Reading the interface between a helical minibinder and an oxidoreductase

The starting design is a 64-residue minibinder that lays two helices against its target, a deazaflavin-dependent oxidoreductase of the nitroreductase family from Chloroflexota.

Target sequence: MWYNPIIALILRSPLHGMLSSGIMVVTYIGRKSGRTISVPVSYVRDDEDGNVLWTTSLRKRTWWRNLRGEALVTLRLRGKNRPARAEALEDEDEVADALYYYLTLTPSFAKHFDVALDEEGEPVEEDLVRAAQKRVVVRFNLQ

Starting binder sequence: SEKKEELQEKMDEMVERAYKALNALFKFMQDNGVSEEVQGRIRFMANDFMEEMIEKINELIDEQ

A model of the two together, with the target as the first chain:
Amino acid sequence: MWYNPIIALILRSPLHGMLSSGIMVVTYIGRKSGRTISVPVSYVRDDEDGNVLWTTSLRKRTWWRNLRGEALVTLRLRGKNRPARAEALEDEDEVADALYYYLTLTPSFAKHFDVALDEEGEPVEEDLVRAAQKRVVVRFNLQ
Amino acid sequence: SEKKEELQEKMDEMVERAYKALNALFKFMQDNGVSEEVQGRIRFMANDFMEEMIEKINELIDEQ
Repeated sequence: MWYNPIIALILRSPLHGMLSSGIMVVTYIGRKSGRTISVPVSYVRDDEDGNVLWTTSLRKRTWWRNLRGEALVTLRLRGKNRPARAEALEDEDEVADALYYYLTLTPSFAKHFDVALDEEGEPVEEDLVRAAQKRVVVRFNLQ
Repeated sequence: SEKKEELQEKMDEMVERAYKALNALFKFMQDNGVSEEVQGRIRFMANDFMEEMIEKINELIDEQ
């Protein structure tokens, strides 16, 4: 098998991040209203499991609260409707760990979360702890 | 109620339009070499705005 330098360049470049992220629509059933509700969210695709999508939100938002425990949702993703399981991570330690992973996938997003990167490009732990106080992470598994 | 269903259907259509427009905007930025930092900043400004707006509109629909 021969090495393809063009593919390697894409995987190391900003184009890799652009191919692995986007906007999708999450459609869920509101637990208080019983209505079907749709919200567009920014996602990042997991690079180890292509069926996993990561999102974040502010703790003060209400949509993610409908996904506590485990919830079935529909994702409007890259032009297609996909069934998925959703799980909201809200424990501060779990969120900090998930944000660490999220920012290793997309280091360019770190400034939005007020998370600095150190000299090795790693998210700074103290900043992750602060970010986890304000945010939650929602993980989606495509079915 | 029938009024709530009509509003929800219109809201779903508007969300679909926003989804398409946002992805087109980000594709435009990618195609024109906008830095990853600027793209990330704009992406999350848009995401925060949409989440807040959708939440408030759904509260208004629930009041109908």

The binder's first helix rests on target strand residues including I23, V25, S38 and R76. Its second runs from the target helix bearing F109, past S42 and W63, to R35. All structures and outcomes here come from a computer model and remain untested predictions. Each mutant alters the binder and is compared with the working design, the best one so far.

Binder N47 hydrogen-bonds to the backbone of target S42, and binder E55 to that of target T62. Is the N47S, E55D mutant a gain or a loss for binding? The model predicts a loss. Both shorter side chains keep those bonds, and D55 adds bonds to target T62 and W63. However, binder Y19 and N23 lose bonds to the target backbone, so the cost may lie in how the first helix sits.

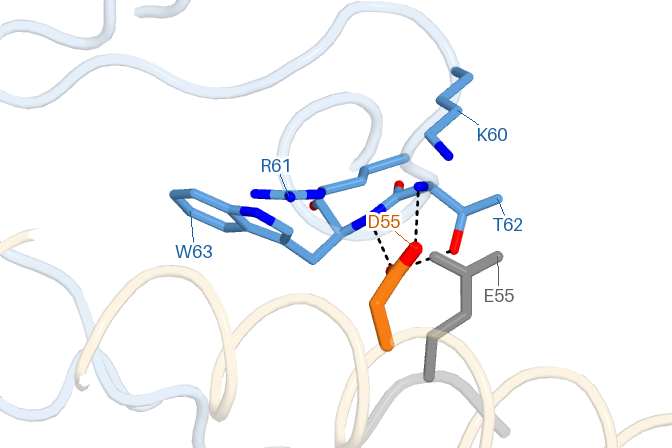
E55D beside target K60, R61, T62 and W63, with the old side chain gray, the new one orange and target residues blue. The close-ups each come from a single predicted structure, whose polar contacts are dashed; the text follows the consensus of the predictions, so the two can differ.

Binder E16 forms a salt bridge with target R76, while E55 caps the target's T62 backbone. Would E16W with E55K make a better, worse or equivalent binder? A far worse one is predicted, and the model cannot place it reliably. Removing acids near target R76 and R61 may be costly, though no contacts are available to confirm it.

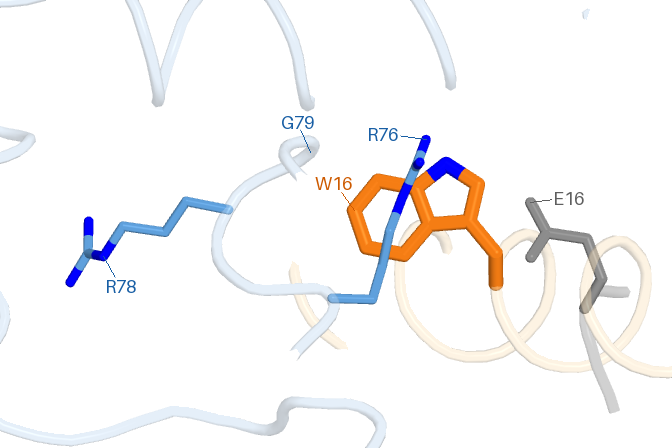
E16W near target R76, R78 and G79.

Binder E36 only grazes the target, whereas E51 hydrogen-bonds to target S57 and W63. Do E36K and E51H make the binder stickier? No, it is predicted to be much less sticky. H51 keeps the W63 bond and reaches the target's P40 backbone, but loses S57, and binder N47 lets go of the S42 backbone. A rigid ring may fit this polar site poorly, although K36 could share the blame.

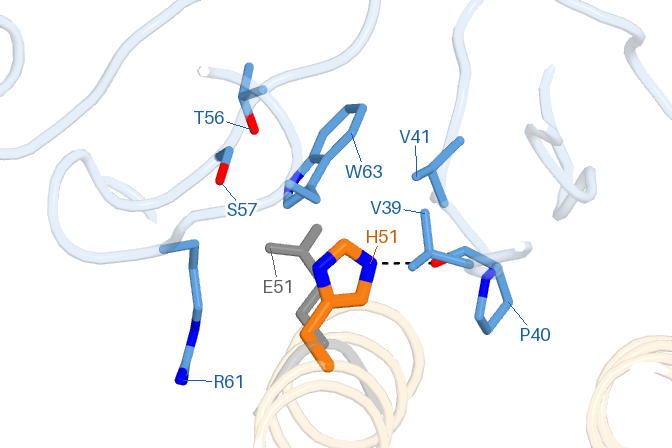
E51H among target V39, P40, V41, T56, S57, R61 and W63.

Binder F44 nestles against target F109, H112 and F113, and E51 still holds S57 and W63. Is it true that F44Y with E51D would impair recognition? True, and severely so in the prediction, which yields no dependable binding arrangement. The added hydroxyl may sit badly in a greasy patch, or aspartate may fall short of glutamate's partners.

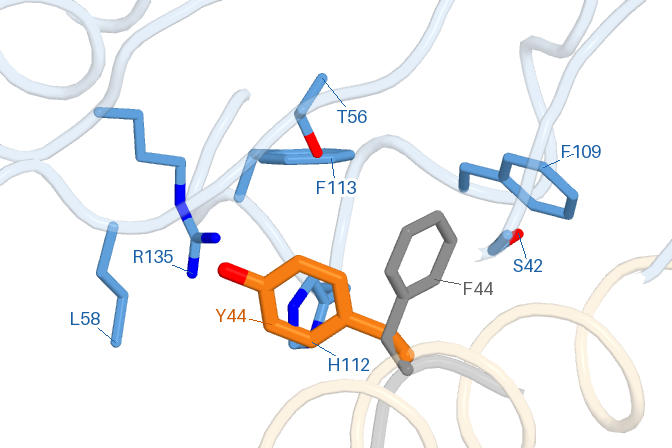
F44Y, laid onto the earlier design's pose, near target S42, F109, H112 and F113.

Binder E51 meets target S57 and W63, and E55 meets target T62. Is E51Q with E55D favourable or unfavourable for binding? It is computed to be favourable, and this mutant becomes the working design. Q51 retains both hydrogen bonds and adds one to the target's T56 backbone, plausibly because its amide can donate as well as accept. D55 bonds to target T62 and the backbone of T62 and W63. Since E55D also appeared in a losing mutant, Q51 is a tempting explanation, but it is never tested alone.

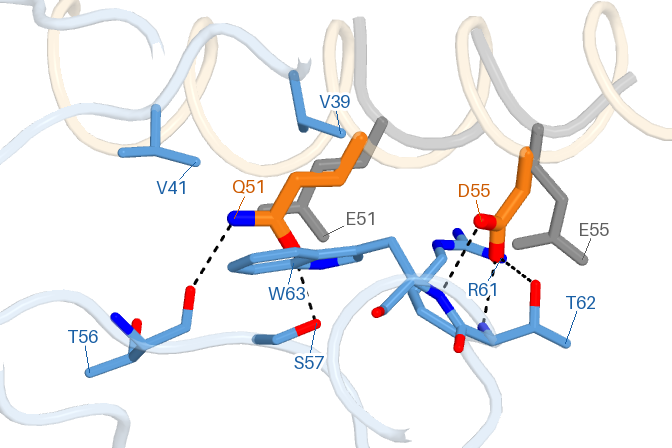
E51Q and E55D with target V41, T56, S57, R61, T62 and W63.

In this design, binder R43 leans on target S42, and N58 brushes target R35 and I37. Could R43K with N58S strengthen binding? Yes, a boost is predicted, and both mutations are carried forward. K43 finds a hydrogen bond to target S21, while S58 stays peripheral. Lysine's smaller tip may suit this spot, though the two effects cannot be separated.

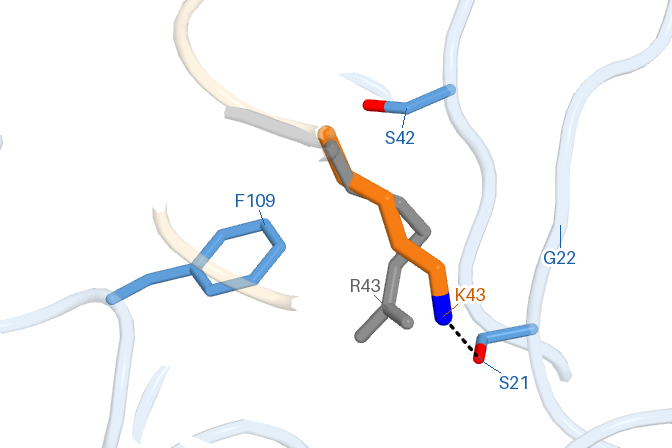
R43K near target S21, G22, S42 and F109.

Binder Q8 hydrogen-bonds to target R35, F44 lies against target H112, F113 and R135, and I54 covers target V39 and P40. Do Q8N, F44L and I54V add up to a gain or a loss? A predicted gain, so all three enter the working design. N8 holds R35 and bonds to the target's T36 backbone, L44 fits against F109, H112 and F113, and V54 keeps V39. Binder D48 now bonds to H112, and the backbone of binder S58 to R35. The smaller side chains may jointly let the helices settle more snugly.

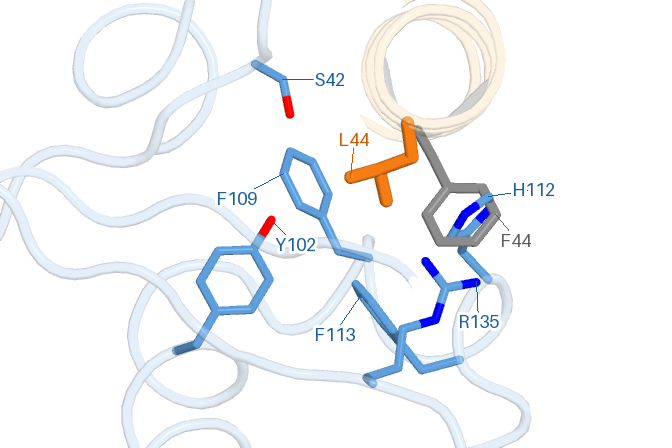
F44L with target S42, Y102, F109, H112, F113 and R135.

Binder V15 sits on target V25, S38 and P40, and binder D62 pairs with target R35. Is the V15L, D62E mutant better, worse or equivalent? The model rates it far worse. L15 loses V25, and although E62 keeps the salt bridge, R35 loses its hydrogen bonds to binder N8 and S58 and its packing with binder I61. Either longer side chain could be upsetting a close fit.

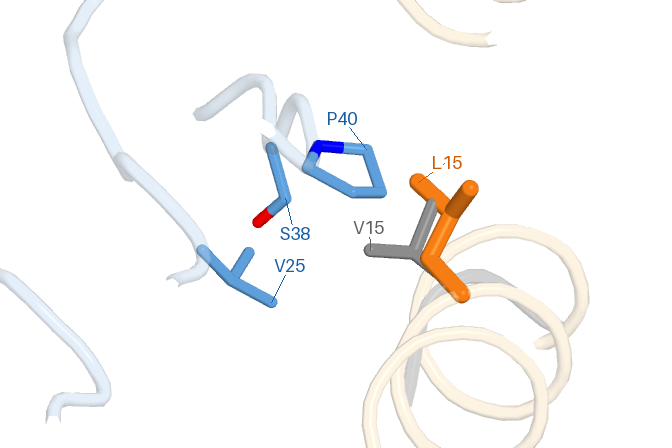
V15L against target V25, S38 and P40.

Binder D12 skims target T36 and S38, and E36 skims target G17 and S108. Will D12T and E36P make the binder stickier? No, the prediction is about equally sticky, so neither is kept. Both replacements remain at the fringe, where there is probably little to win or lose.

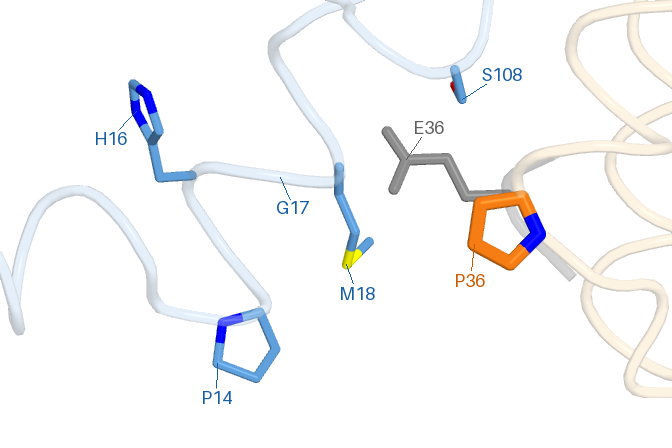
E36P near target P14, H16, G17, M18 and S108.

Binder D12 has only that faint contact, while binder I61 rests on target R35. Is it true that D12L with I61V would impair recognition? Not true; it is expected to hold steady, and the working design stands. L12 now lies against target T36, I37 and S38, and V61 still meets R35. The extra contact brings no evident net benefit.

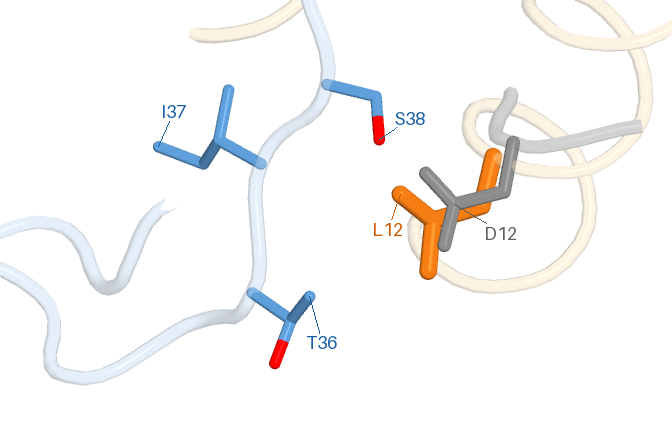
D12L beside target T36, I37 and S38.

Binder E13 has no lasting target contact, and E36 hardly any. Are E13D and E36P favourable or unfavourable? Neither; the pair looks neutral in the model and is set aside. D13 stays clear of the target, while P36 this time reaches target P14 and M18. The same proline missed them earlier, so that contact seems incidental.

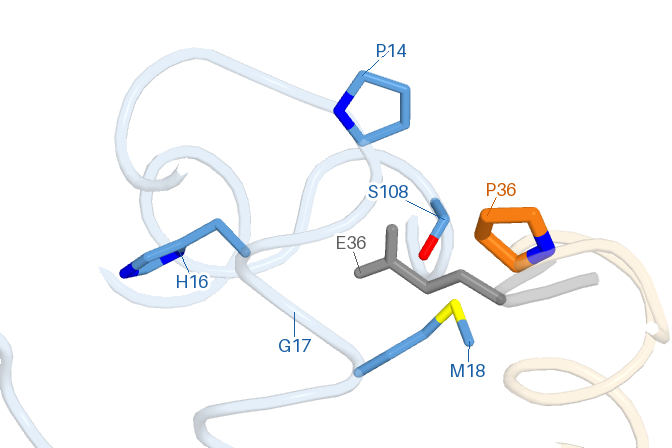
E36P with target P14, G17, M18 and S108.

Binder E6 makes no consistent contact with the target, and G40 just brushes target F109. Could E6K with G40A boost binding? No, predicted binding stays level, and the mutant is not adopted. K6 remains out of contact, and A40 touches target S108 and F109. There seems to be room for a methyl group, but little reward for it.

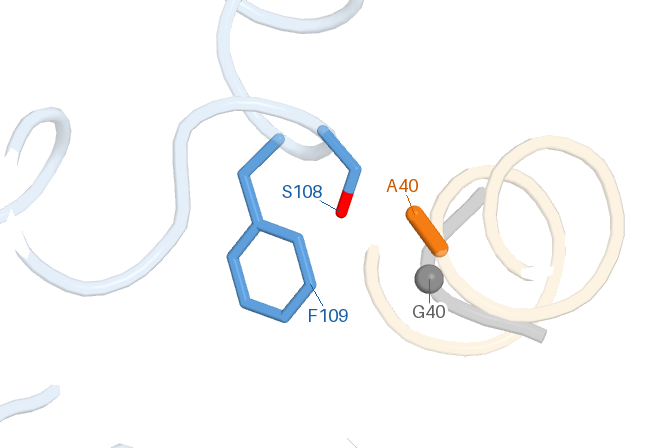
G40A beside target S108 and F109.

Binder M45 grazes target H112, and N47 bonds to the backbone of target S42 and T56. Is M45S with N47S a gain or a loss? Seemingly a wash in the prediction, so nothing is carried forward. S45 stays marginal, and S47 gives up T56 but keeps the S42 bond and touches target V41. That exchange may be roughly even.

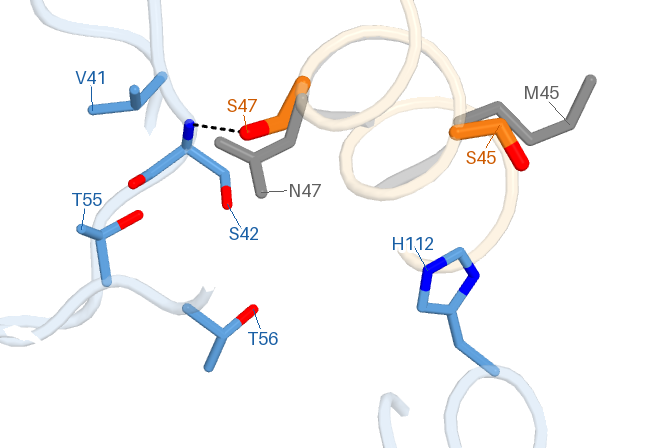
N47S and M45S with target V41, S42, T55, T56 and H112.

Binder E52 forms a salt bridge with target R61, and N47 has its backbone bonds to target S42 and T56. Does N47S with E52K give a better, worse or equivalent binder? The model finds it equivalent, leaving the working design unchanged. S47 behaves as in the previous mutant, and K52 still lies against R61 despite the charge reversal. That salt bridge therefore appears dispensable.

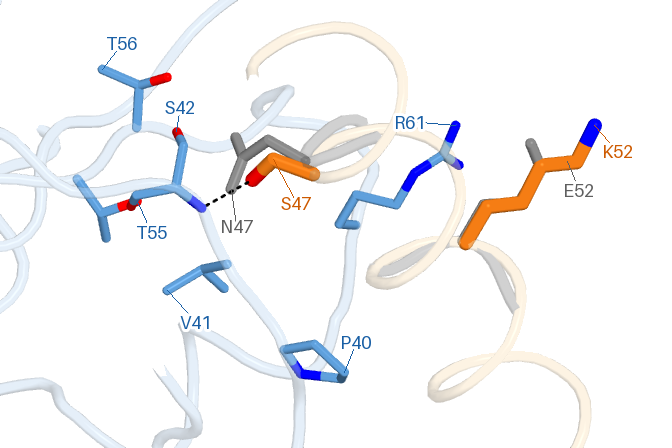
N47S and E52K with target V41, S42, T56 and R61.

Binder E16 and D62 form salt bridges with target R76 and R35, respectively. Do E16D and D62N make the binder stickier? No, it is computed to be far less sticky. D16 keeps its bridge, but binder K20 now sits near the like-charged R76. N62 offers R35 only a hydrogen bond, and binder S58 and I61 lose hold of that arginine, as they did in the D62E mutant. This suggests that both the length and charge of aspartate matter, although each mutant carries another change.

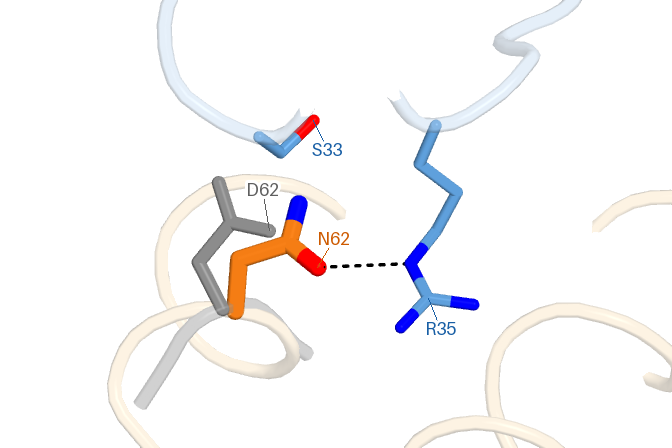
D62N near target S33 and R35.

Binder E52 pairs with target R61, while D55 rests on target R61 and T62 and bonds to T62 and W63. Is it true that E52D with D55N would impair recognition? True, according to the model. D52 keeps the salt bridge and N55 the hydrogen bonds, but both lose their packing. As position 52 tolerated lysine, the missing charge at 55 is the likelier cause: a carboxylate suits backbone NH groups and a neighbouring arginine.

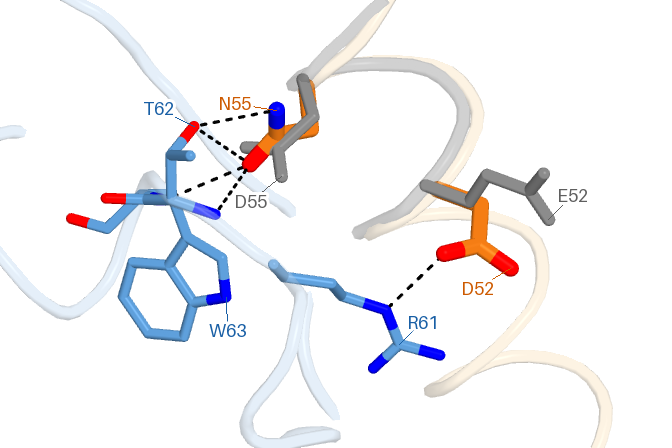
D55N and E52D beside target R61, T62 and W63.

The best design overall carries Q8N, R43K, F44L, E51Q, I54V, E55D and N58S. It has a confidently modelled interface and is predicted to bind far better than the start.

Final binder sequence: SEKKEELNEKMDEMVERAYKALNALFKFMQDNGVSEEVQGRIKLMANDFMQEMVDKISELIDEQ

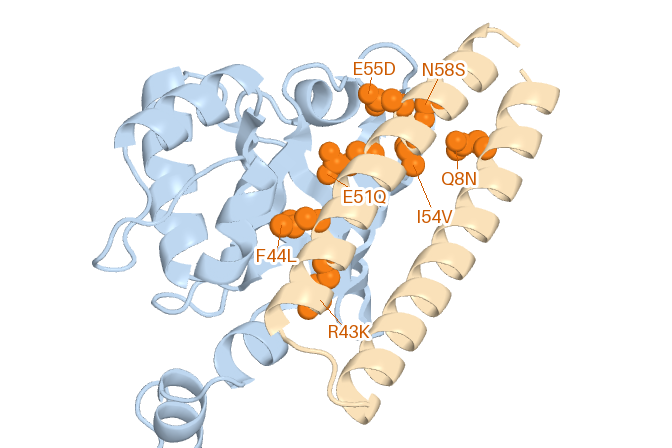
The whole final complex, with the target pale blue, the binder pale orange and side chains that differ from the start as orange spheres.

For this target, the predictions favour modestly sized hydrophobic residues on the binder: V15 over target V25 and P40, L44 against target F109, H112 and F113, and V54 on target V39. Binder Y19, L22 and F26 cover target I23, and M50 covers P40, though none is varied here.

The favoured polar contacts are glutamine at binder position 51 for target T56, S57 and W63, aspartate at 55 for the T62 and W63 backbone, lysine at 43 for S21, and a small polar residue at 47 for the S42 backbone. Binder N8, S58, I61 and D62 gather around target R35, while E16 answers target R76.

Binder positions 6, 12, 13, 36, 40, 45 and 52 look tolerant. The predictions argue against replacing binder E16 or D62, enlarging V15, putting tyrosine at 44 or histidine or aspartate at 51, and removing the negative charge at 55. Each warning comes from paired mutations, so the blame on any single one remains an inference.